User: My target is a Helicobacter dihydroneopterin aldolase/epimerase domain-containing protein: MEQITLHIENLTFEAIIGILECERLNPQKILVEAHITYTYQSEHYLDYVLISEIIRHHLQTKTYELLESALIDIIDDLKAQFNTITCITLCIKKPDILAPLVVGASVTKTF

The starting antibody Fv is: VH: QVQLVQSGAEVKKPGSSVKVSCKASGGTSLLGFLHWVRQAPGQGLEWMGIILSQSGKAYYNQRFKGRVTITADESTSTAYMELSSLRSEDTAVYYCARVPDDIDYFSGLGVWGQGTLVTVSS VL: DIVMTQTPLSLSVTPGQPASISCRSSQSLLQNGVNSYVHWYLQKPGQSPQLLIYEVSKRFSGVPDRFSGSGSGTDFTLKISRVEAEDVGVYYCMQSSYNSGTFGQGTKLEIK

This is the structural model for those sequences.
Amino acid sequence: MEQITLHIENLTFEAIIGILECERLNPQKILVEAHITYTYQSEHYLDYVLISEIIRHHLQTKTYELLESALIDIIDDLKAQFNTITCITLCIKKPDILAPLVVGASVTKTF
Amino acid sequence: QVQLVQSGAEVKKPGSSVKVSCKASGGTSLLGFLHWVRQAPGQGLEWMGIILSQSGKAYYNQRFKGRVTITADESTSTAYMELSSLRSEDTAVYYCARVPDDIDYFSGLGVWGQGTLVTVSS
Amino acid sequence: DIVMTQTPLSLSVTPGQPASISCRSSQSLLQNGVNSYVHWYLQKPGQSPQLLIYEVSKRFSGVPDRFSGSGSGTDFTLKISRVEAEDVGVYYCMQSSYNSGTFGQGTKLEIK
Repeated sequence: MEQITLHIENLTFEAIIGILECERLNPQKILVEAHITYTYQSEHYLDYVLISEIIRHHLQTKTYELLESALIDIIDDLKAQFNTITCITLCIKKPDILAPLVVGASVTKTF
Repeated sequence: QVQLVQSGAEVKKPGSSVKVSCKASGGTSLLGFLHWVRQAPGQGLEWMGIILSQSGKAYYNQRFKGRVTITADESTSTAYMELSSLRSEDTAVYYCARVPDDIDYFSGLGVWGQGTLVTVSS
Repeated sequence: DIVMTQTPLSLSVTPGQPASISCRSSQSLLQNGVNSYVHWYLQKPGQSPQLLIYEVSKRFSGVPDRFSGSGSGTDFTLKISRVEAEDVGVYYCMQSSYNSGTFGQGTKLEIK
């Protein structure tokens, strides 16, 4: 049984996220990166297009306030959906809100 | 809340194709993860497939063996289901359906189109 | 491929009496010890299906509290505590996932 890590990089779109008043009212560009390690067996692979859409769906529909809440919620949901996952690193950045400073958060969780 | 409005009834000959449309409006007006379900007269519900509308990635019930194509046009908030090589057994009401905005994306289908009757006869 | 099997396929119930419909999956639907996606629908004559219960036991908005769902693993149940005339129709269970969906065969509920 092999351990495979999916790479999802430069996943970019607009979302309502953050605690600032302007952030609650206006979508902003976010940059997302994910590295997802799973047990690969018998050609049962994880679909990175599907995973990317799940991440996008969370961020575009749940209007998270804290980045930390988004990270934890998405990671727990991905593990629940795909029980062969053994490790997830998820990173969300807000490149524009404090430009030229890029701010963000990441979480790595092992299962 | 999002609403789904489907195209009108169709009568088709065996061997032809049909393309049913499903337009989303209200709520976010996004198609999201959209399902197609059919029901032959006097029969139960049969799942046909799902489209992840942003990527255009679709997954199909293998019983249709490549006769079904599901697509989406995000710019018009409209999805399409095309069924080819029609047979009389394909006579059915075809539904589009999706999860409501306030429920998880693979959860229950709380929003249904009105259905489109497709009749296949010679 | 998951198969959902409903029993009974037909029910005749006196108004005010309870009804119970079972749905069994061909394989366990537990995920990390938690059921994920088993749902119940009612299709009244001439109408689109309507969601009653989602995720095993959660009642959809506007659904009366006489409807309840329960179950785990392979066995799932829809209960109606007191059947009313408006409850007539065909009940379907469904399993859903990211790339599949499976309906049960349906259970026709009639008033006698």

How does it sit on the target?

Advisor: Every structure and binding outcome here is predicted, not measured. Numbering runs sequentially along each chain.

The Fv covers a mostly helical surface. Heavy-chain Phe33, Leu52, Gln54 and Ser55 gather around target Glu53, while heavy-chain Tyr105 and Phe106 lie against target Ile54. The light chain reaches target Leu50, Ala80, Gln81 and Phe82.

User: Does heavy-chain L52N hurt predicted binding?

Advisor: Yes, it is predicted to hurt badly. Leu52, in CDR-H2, rests against target Leu50 and Glu53, and with asparagine the Fv has no reliable placement. A polar amide probably cannot replace that hydrophobic contact.

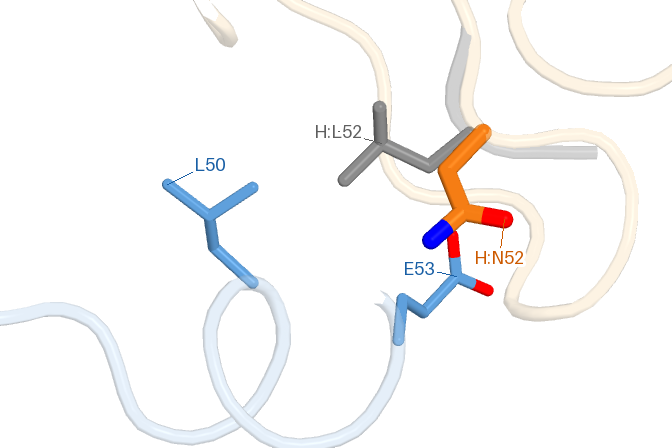
Heavy-chain L52N overlaid on the earlier pose, with the old side chain gray, the new one orange, and target Leu50 and Glu53 blue. Here and below, any dashes link polar atoms that lie close in one sampled model; the text goes by what most predictions agree on, which may be fewer bonds.

User: Heavy-chain L52W/D104Q: good idea or bad idea for binding?

Advisor: Bad idea; predicted binding drops sharply, and the pose becomes uncertain. Tryptophan may be too bulky for the space beside target Leu50. Asp104, in CDR-H3, has no steady contact to lose, but its share of the effect cannot be separated.

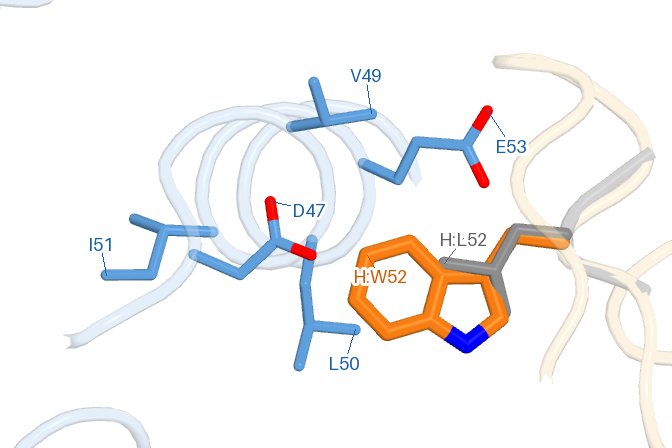
Heavy-chain L52W overlaid on the earlier pose, near target Val49, Leu50 and Glu53.

User: Can you tell me whether heavy-chain L52G/Y105F improves or worsens binding?

Advisor: It worsens predicted binding. Glycine removes the side chain that meets target Leu50, and phenylalanine lacks the hydroxyl that lets Tyr105 hydrogen-bond to target Asp77. Either loss could matter, and there is no dependable pose to inspect.

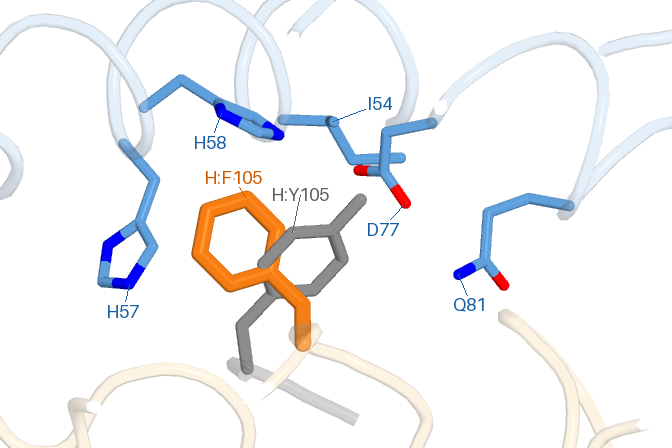
Heavy-chain Y105F with target Ile54, His57 and Asp77.

User: So if I introduce heavy-chain S53N/S55R, does binding go down?

Advisor: Yes, it is expected to drop. In CDR-H2, Ser53 only grazes target Glu53, while Ser55 hydrogen-bonds to it. Arginine might seem a natural partner for glutamate, but this candidate finds no convincing fit, perhaps because the larger side chains crowd the loop.

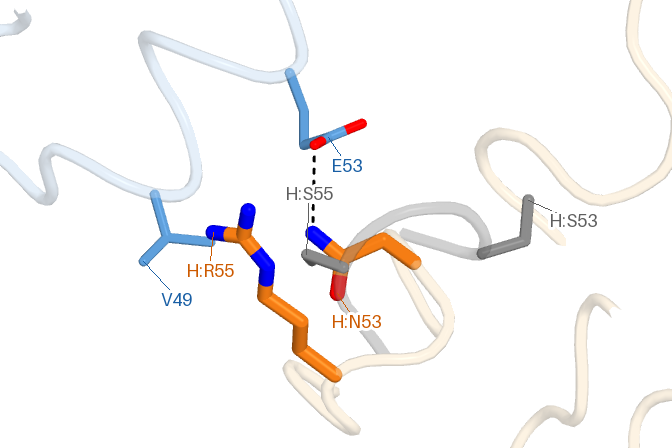
Heavy-chain S53N/S55R with target Val49 and Glu53.

User: Would heavy-chain F33P damage the interface?

Advisor: Yes, predicted binding suffers greatly. Phe33, in CDR-H1, lays its ring against target Glu53. Proline removes that surface and constrains the backbone, either of which could explain why the pose is left unresolved.

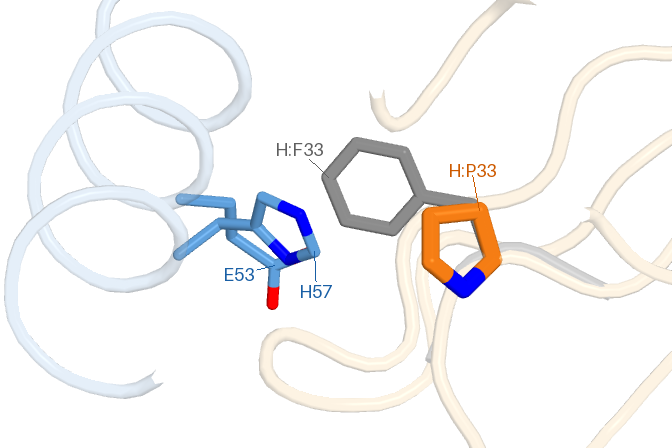
Heavy-chain F33P overlaid on the earlier pose, beside target Glu53 and His57.

User: Does heavy-chain Y59I hurt binding?

Advisor: Yes, it hurts modelled binding. Tyr59, in CDR-H2, hydrogen-bonds to Asp47 in a target loop. Isoleucine's side chain cannot make that bond, a plausible reason the candidate cannot be placed with confidence.

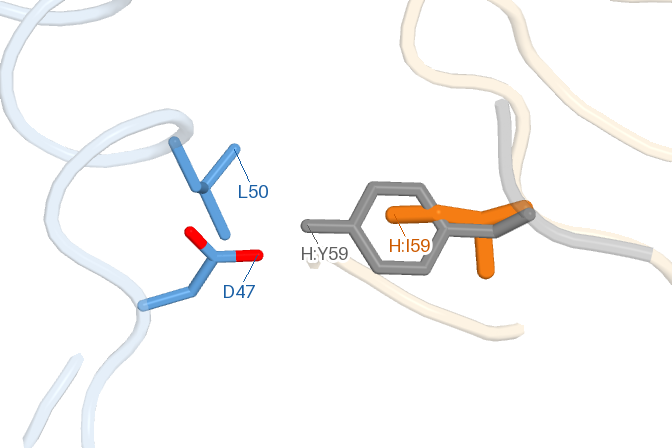
Heavy-chain Y59I with target Asp47 and Leu50.

User: Heavy-chain G56K/Y59M: good idea or bad?

Advisor: Bad idea; computed binding falls, with no clear pose. Methionine likewise offers target Asp47 no hydroxyl. Gly56 has no lasting target contact, though replacing a glycine could strain CDR-H2, so neither mutation takes the blame alone.

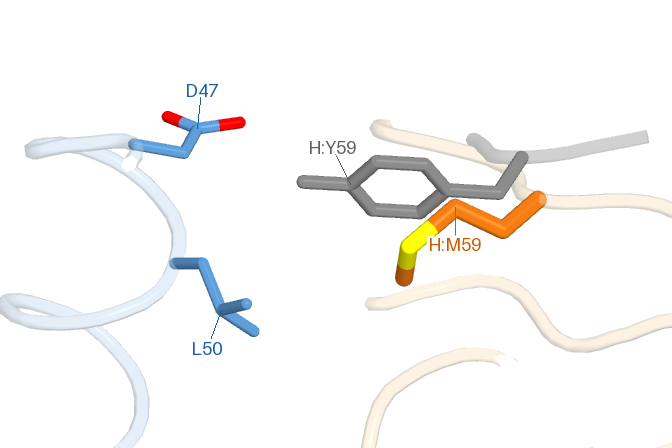
Heavy-chain Y59M with target Asp47 and Leu50.

User: Does light-chain N32G/N99T improve or worsen binding?

Advisor: It is predicted to worsen it. Asn32, in CDR-L1, merely brushes target Lys79, Ala80 and Asn83, and Asn99, in CDR-L3, has no consistent partner. The candidate's placement is uncertain, and such faint contacts do not explain the decline.

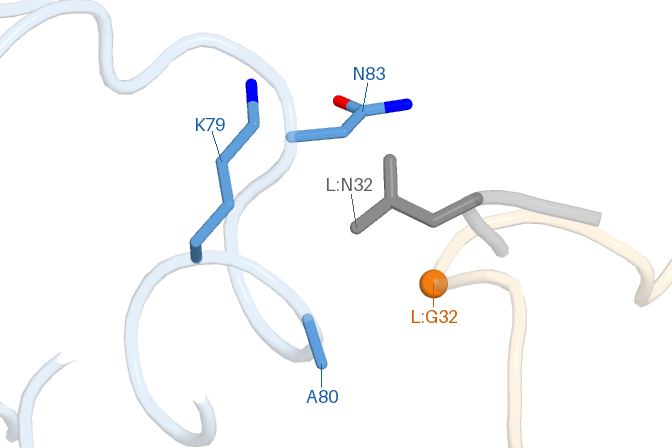
Light-chain N32G overlaid on the earlier pose, near target Lys79, Ala80 and Asn83.

User: If I introduce heavy-chain L52K/G56Y, does binding go down?

Advisor: Yes, predicted binding drops steeply, so the start remains the best design so far. Lysine brings a charge where leucine meets target Leu50, and tyrosine adds bulk in place of glycine. No trustworthy pose emerges, as with the other candidates that replace Leu52.

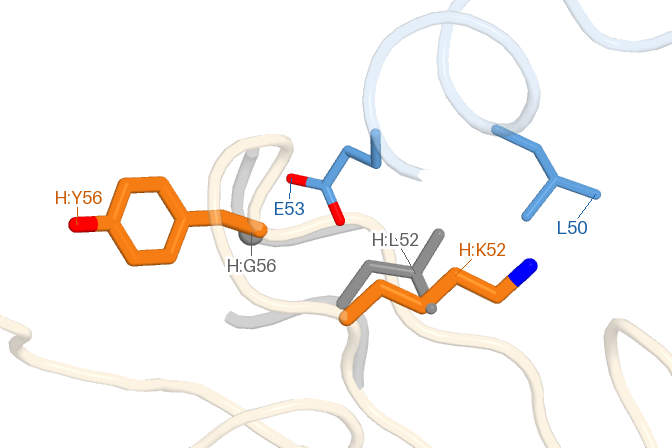
Heavy-chain L52K/G56Y overlaid on the earlier pose, beside target Leu50 and Glu53.

User: Can you tell me whether heavy-chain Y105I/F106L damages the interface?

Advisor: No, it benefits predicted binding, and both mutations carry forward. Tyr105 touches target Ile54, His57 and Asp77, whereas Ile105 keeps only His57 and gives up the hydrogen bond to Asp77. Leu106 retains Phe106's contact with target Gln81 but not with Ile54.

The pose also shifts. Heavy-chain Phe33 gains target Leu50 and Ile54, and heavy-chain Asp101 reaches target Thr61, while light-chain Tyr98 loses target Phe82. The smaller CDR-H3 pair may let the Fv settle better against the helices.

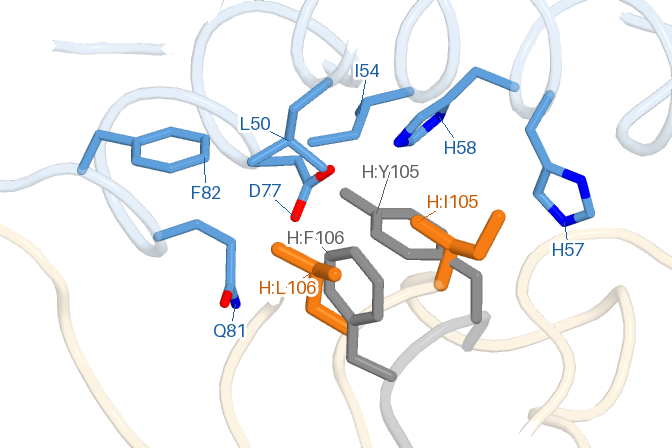
Heavy-chain Y105I/F106L with target Ile54, His57, Asp77 and Gln81.

User: Does adding heavy-chain F33Y hurt binding?

Advisor: Yes, predicted binding is far worse than for the best design so far, and the pose is unreliable. Phe33 now nestles among target Leu50, Glu53 and Ile54. That largely hydrophobic spot probably has no room or suitable partner for a hydroxyl.

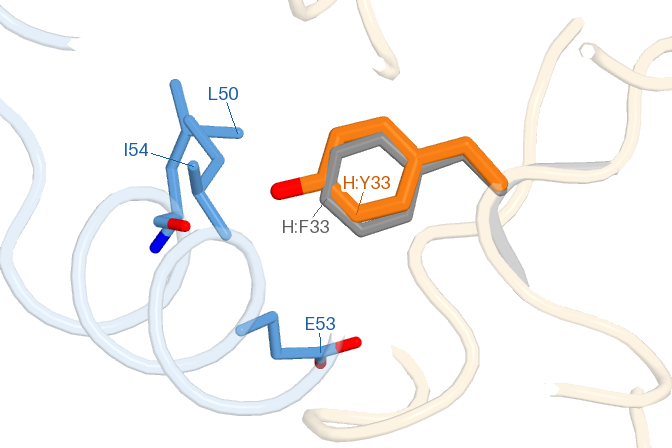
Heavy-chain F33Y overlaid on the earlier pose, among target Leu50, Glu53 and Ile54.

User: Heavy-chain D104R with light-chain Y98P: good idea or bad?

Advisor: Good idea; predicted affinity rises, making this the best design so far. In the shifted pose, heavy-chain Asp104 sits against target Asp77, a like charge, and arginine forms a salt bridge there instead. Light-chain Pro98 keeps tyrosine's contact with target Leu50 and adds Phe82. Light-chain Tyr37 also trades contact with target Gln81 for a hydrogen bond to the target's Ala80 backbone. Both mutations look chemically sensible, but neither is tested alone.

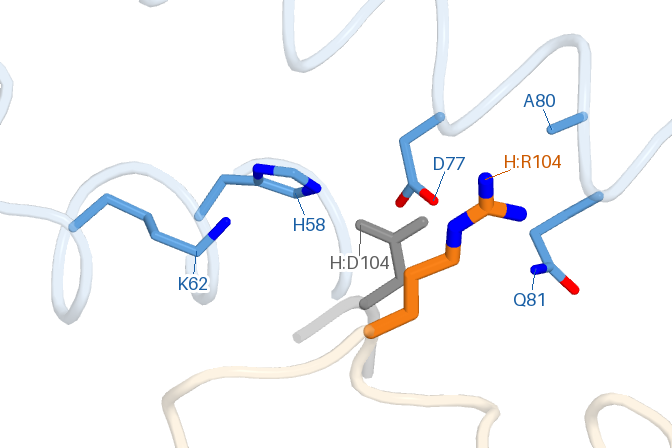
Heavy-chain D104R with target His58, Lys62 and Asp77.

User: Does light-chain N32R/P98L improve or worsen binding?

Advisor: Neither; the prediction looks neutral, and the pair is not kept. Asn32 now hydrogen-bonds to target His44, whereas arginine leans on target Thr84. Leu98 holds target Leu50 but loses Phe82. Light-chain Gln31 and Gly33 gain backbone hydrogen bonds to target Asn83, while heavy-chain Leu106 loses a contact it has regained with target Ile54. The gains and losses may cancel.

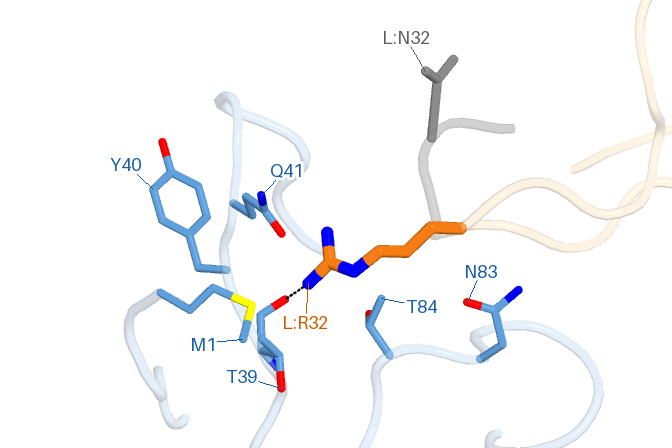
Light-chain N32R, with the old binder overlaid on the new pose, near target Asn83 and Thr84.

User: So if I introduce heavy-chain S55A/R104S, does binding go down?

Advisor: No, it is expected to hold steady, and the best design so far stays as it is. Ala55 touches target Glu53 without serine's hydrogen bonds, and Ser104 replaces the salt bridge to target Asp77 with a hydrogen bond. Heavy-chain Gln54 swaps its backbone bond to target Glu53 for a bond to target Gln60, and heavy-chain Phe33 loses target Leu50. This suggests that avoiding a negative charge at position 104 matters more than supplying a positive one.

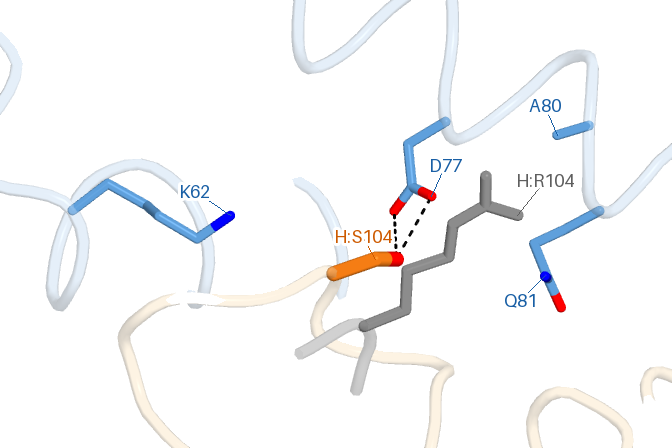
Heavy-chain R104S with target Lys62, Asp77 and Gln81.

User: Would light-chain L30V damage the interface?

Advisor: No, it is predicted to benefit binding, and it is kept. At this CDR-L1 position, leucine and valine both only skim target Asn83, so the direct contacts do not explain the gain.

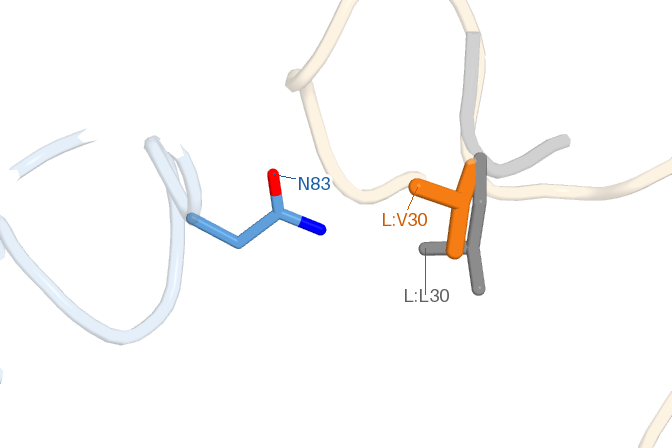
Light-chain L30V with target Asn83.

User: Which design comes out best overall?

Advisor: The one combining heavy-chain D104R/Y105I/F106L with light-chain L30V/Y98P. Its predicted binding is far better than the start's, and its interface is modelled with confidence.

Its sequence is: VH: QVQLVQSGAEVKKPGSSVKVSCKASGGTSLLGFLHWVRQAPGQGLEWMGIILSQSGKAYYNQRFKGRVTITADESTSTAYMELSSLRSEDTAVYYCARVPDDIRILSGLGVWGQGTLVTVSS VL: DIVMTQTPLSLSVTPGQPASISCRSSQSLVQNGVNSYVHWYLQKPGQSPQLLIYEVSKRFSGVPDRFSGSGSGTDFTLKISRVEAEDVGVYYCMQSSPNSGTFGQGTKLEIK

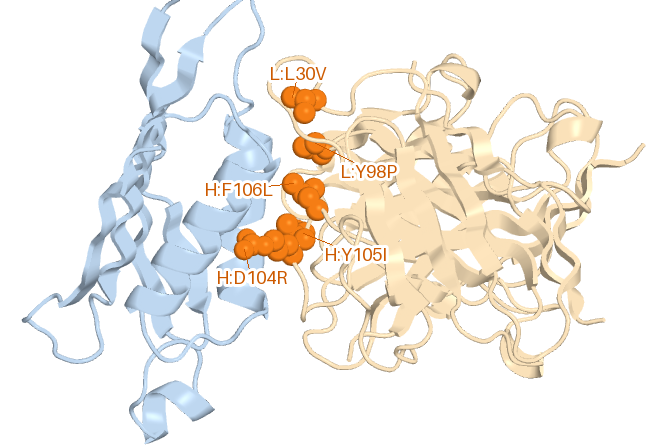
The whole final complex, with the target pale blue, the binder pale orange, and side chains that differ from the start as orange spheres.

User: What does this target want from a binder?

Advisor: The predictions favor closely fitted hydrophobic side chains over target Leu50 and Ile54, namely phenylalanine at heavy-chain 33 and leucine at heavy-chain 52. At heavy-chain 105 and 106, facing target Ile54, His57 and Gln81, isoleucine and leucine together fare better than the aromatic pair. Light-chain Pro98 covers target Leu50 and Phe82, though leucine there is tolerated alongside light-chain N32R.

Around that center, they favor polar partners for the target's acids: heavy-chain Tyr59 for target Asp47, supported by a salt bridge from heavy-chain Lys57, and arginine or serine at heavy-chain 104 for target Asp77. Beside target Glu53, heavy-chain 55 appears to suit a small residue, serine or alanine. CDR-L1 adds hydrogen bonds to target His44, Ala80, Gln81 and Asn83, with valine preferred over leucine at light-chain 30.

On the heavy chain, the predictions argue against replacing Leu52, putting proline or even tyrosine at 33, enlarging Ser53 and Ser55 together, losing the hydrogen-bonding side chain at 59, and probably leaving an acid facing target Asp77.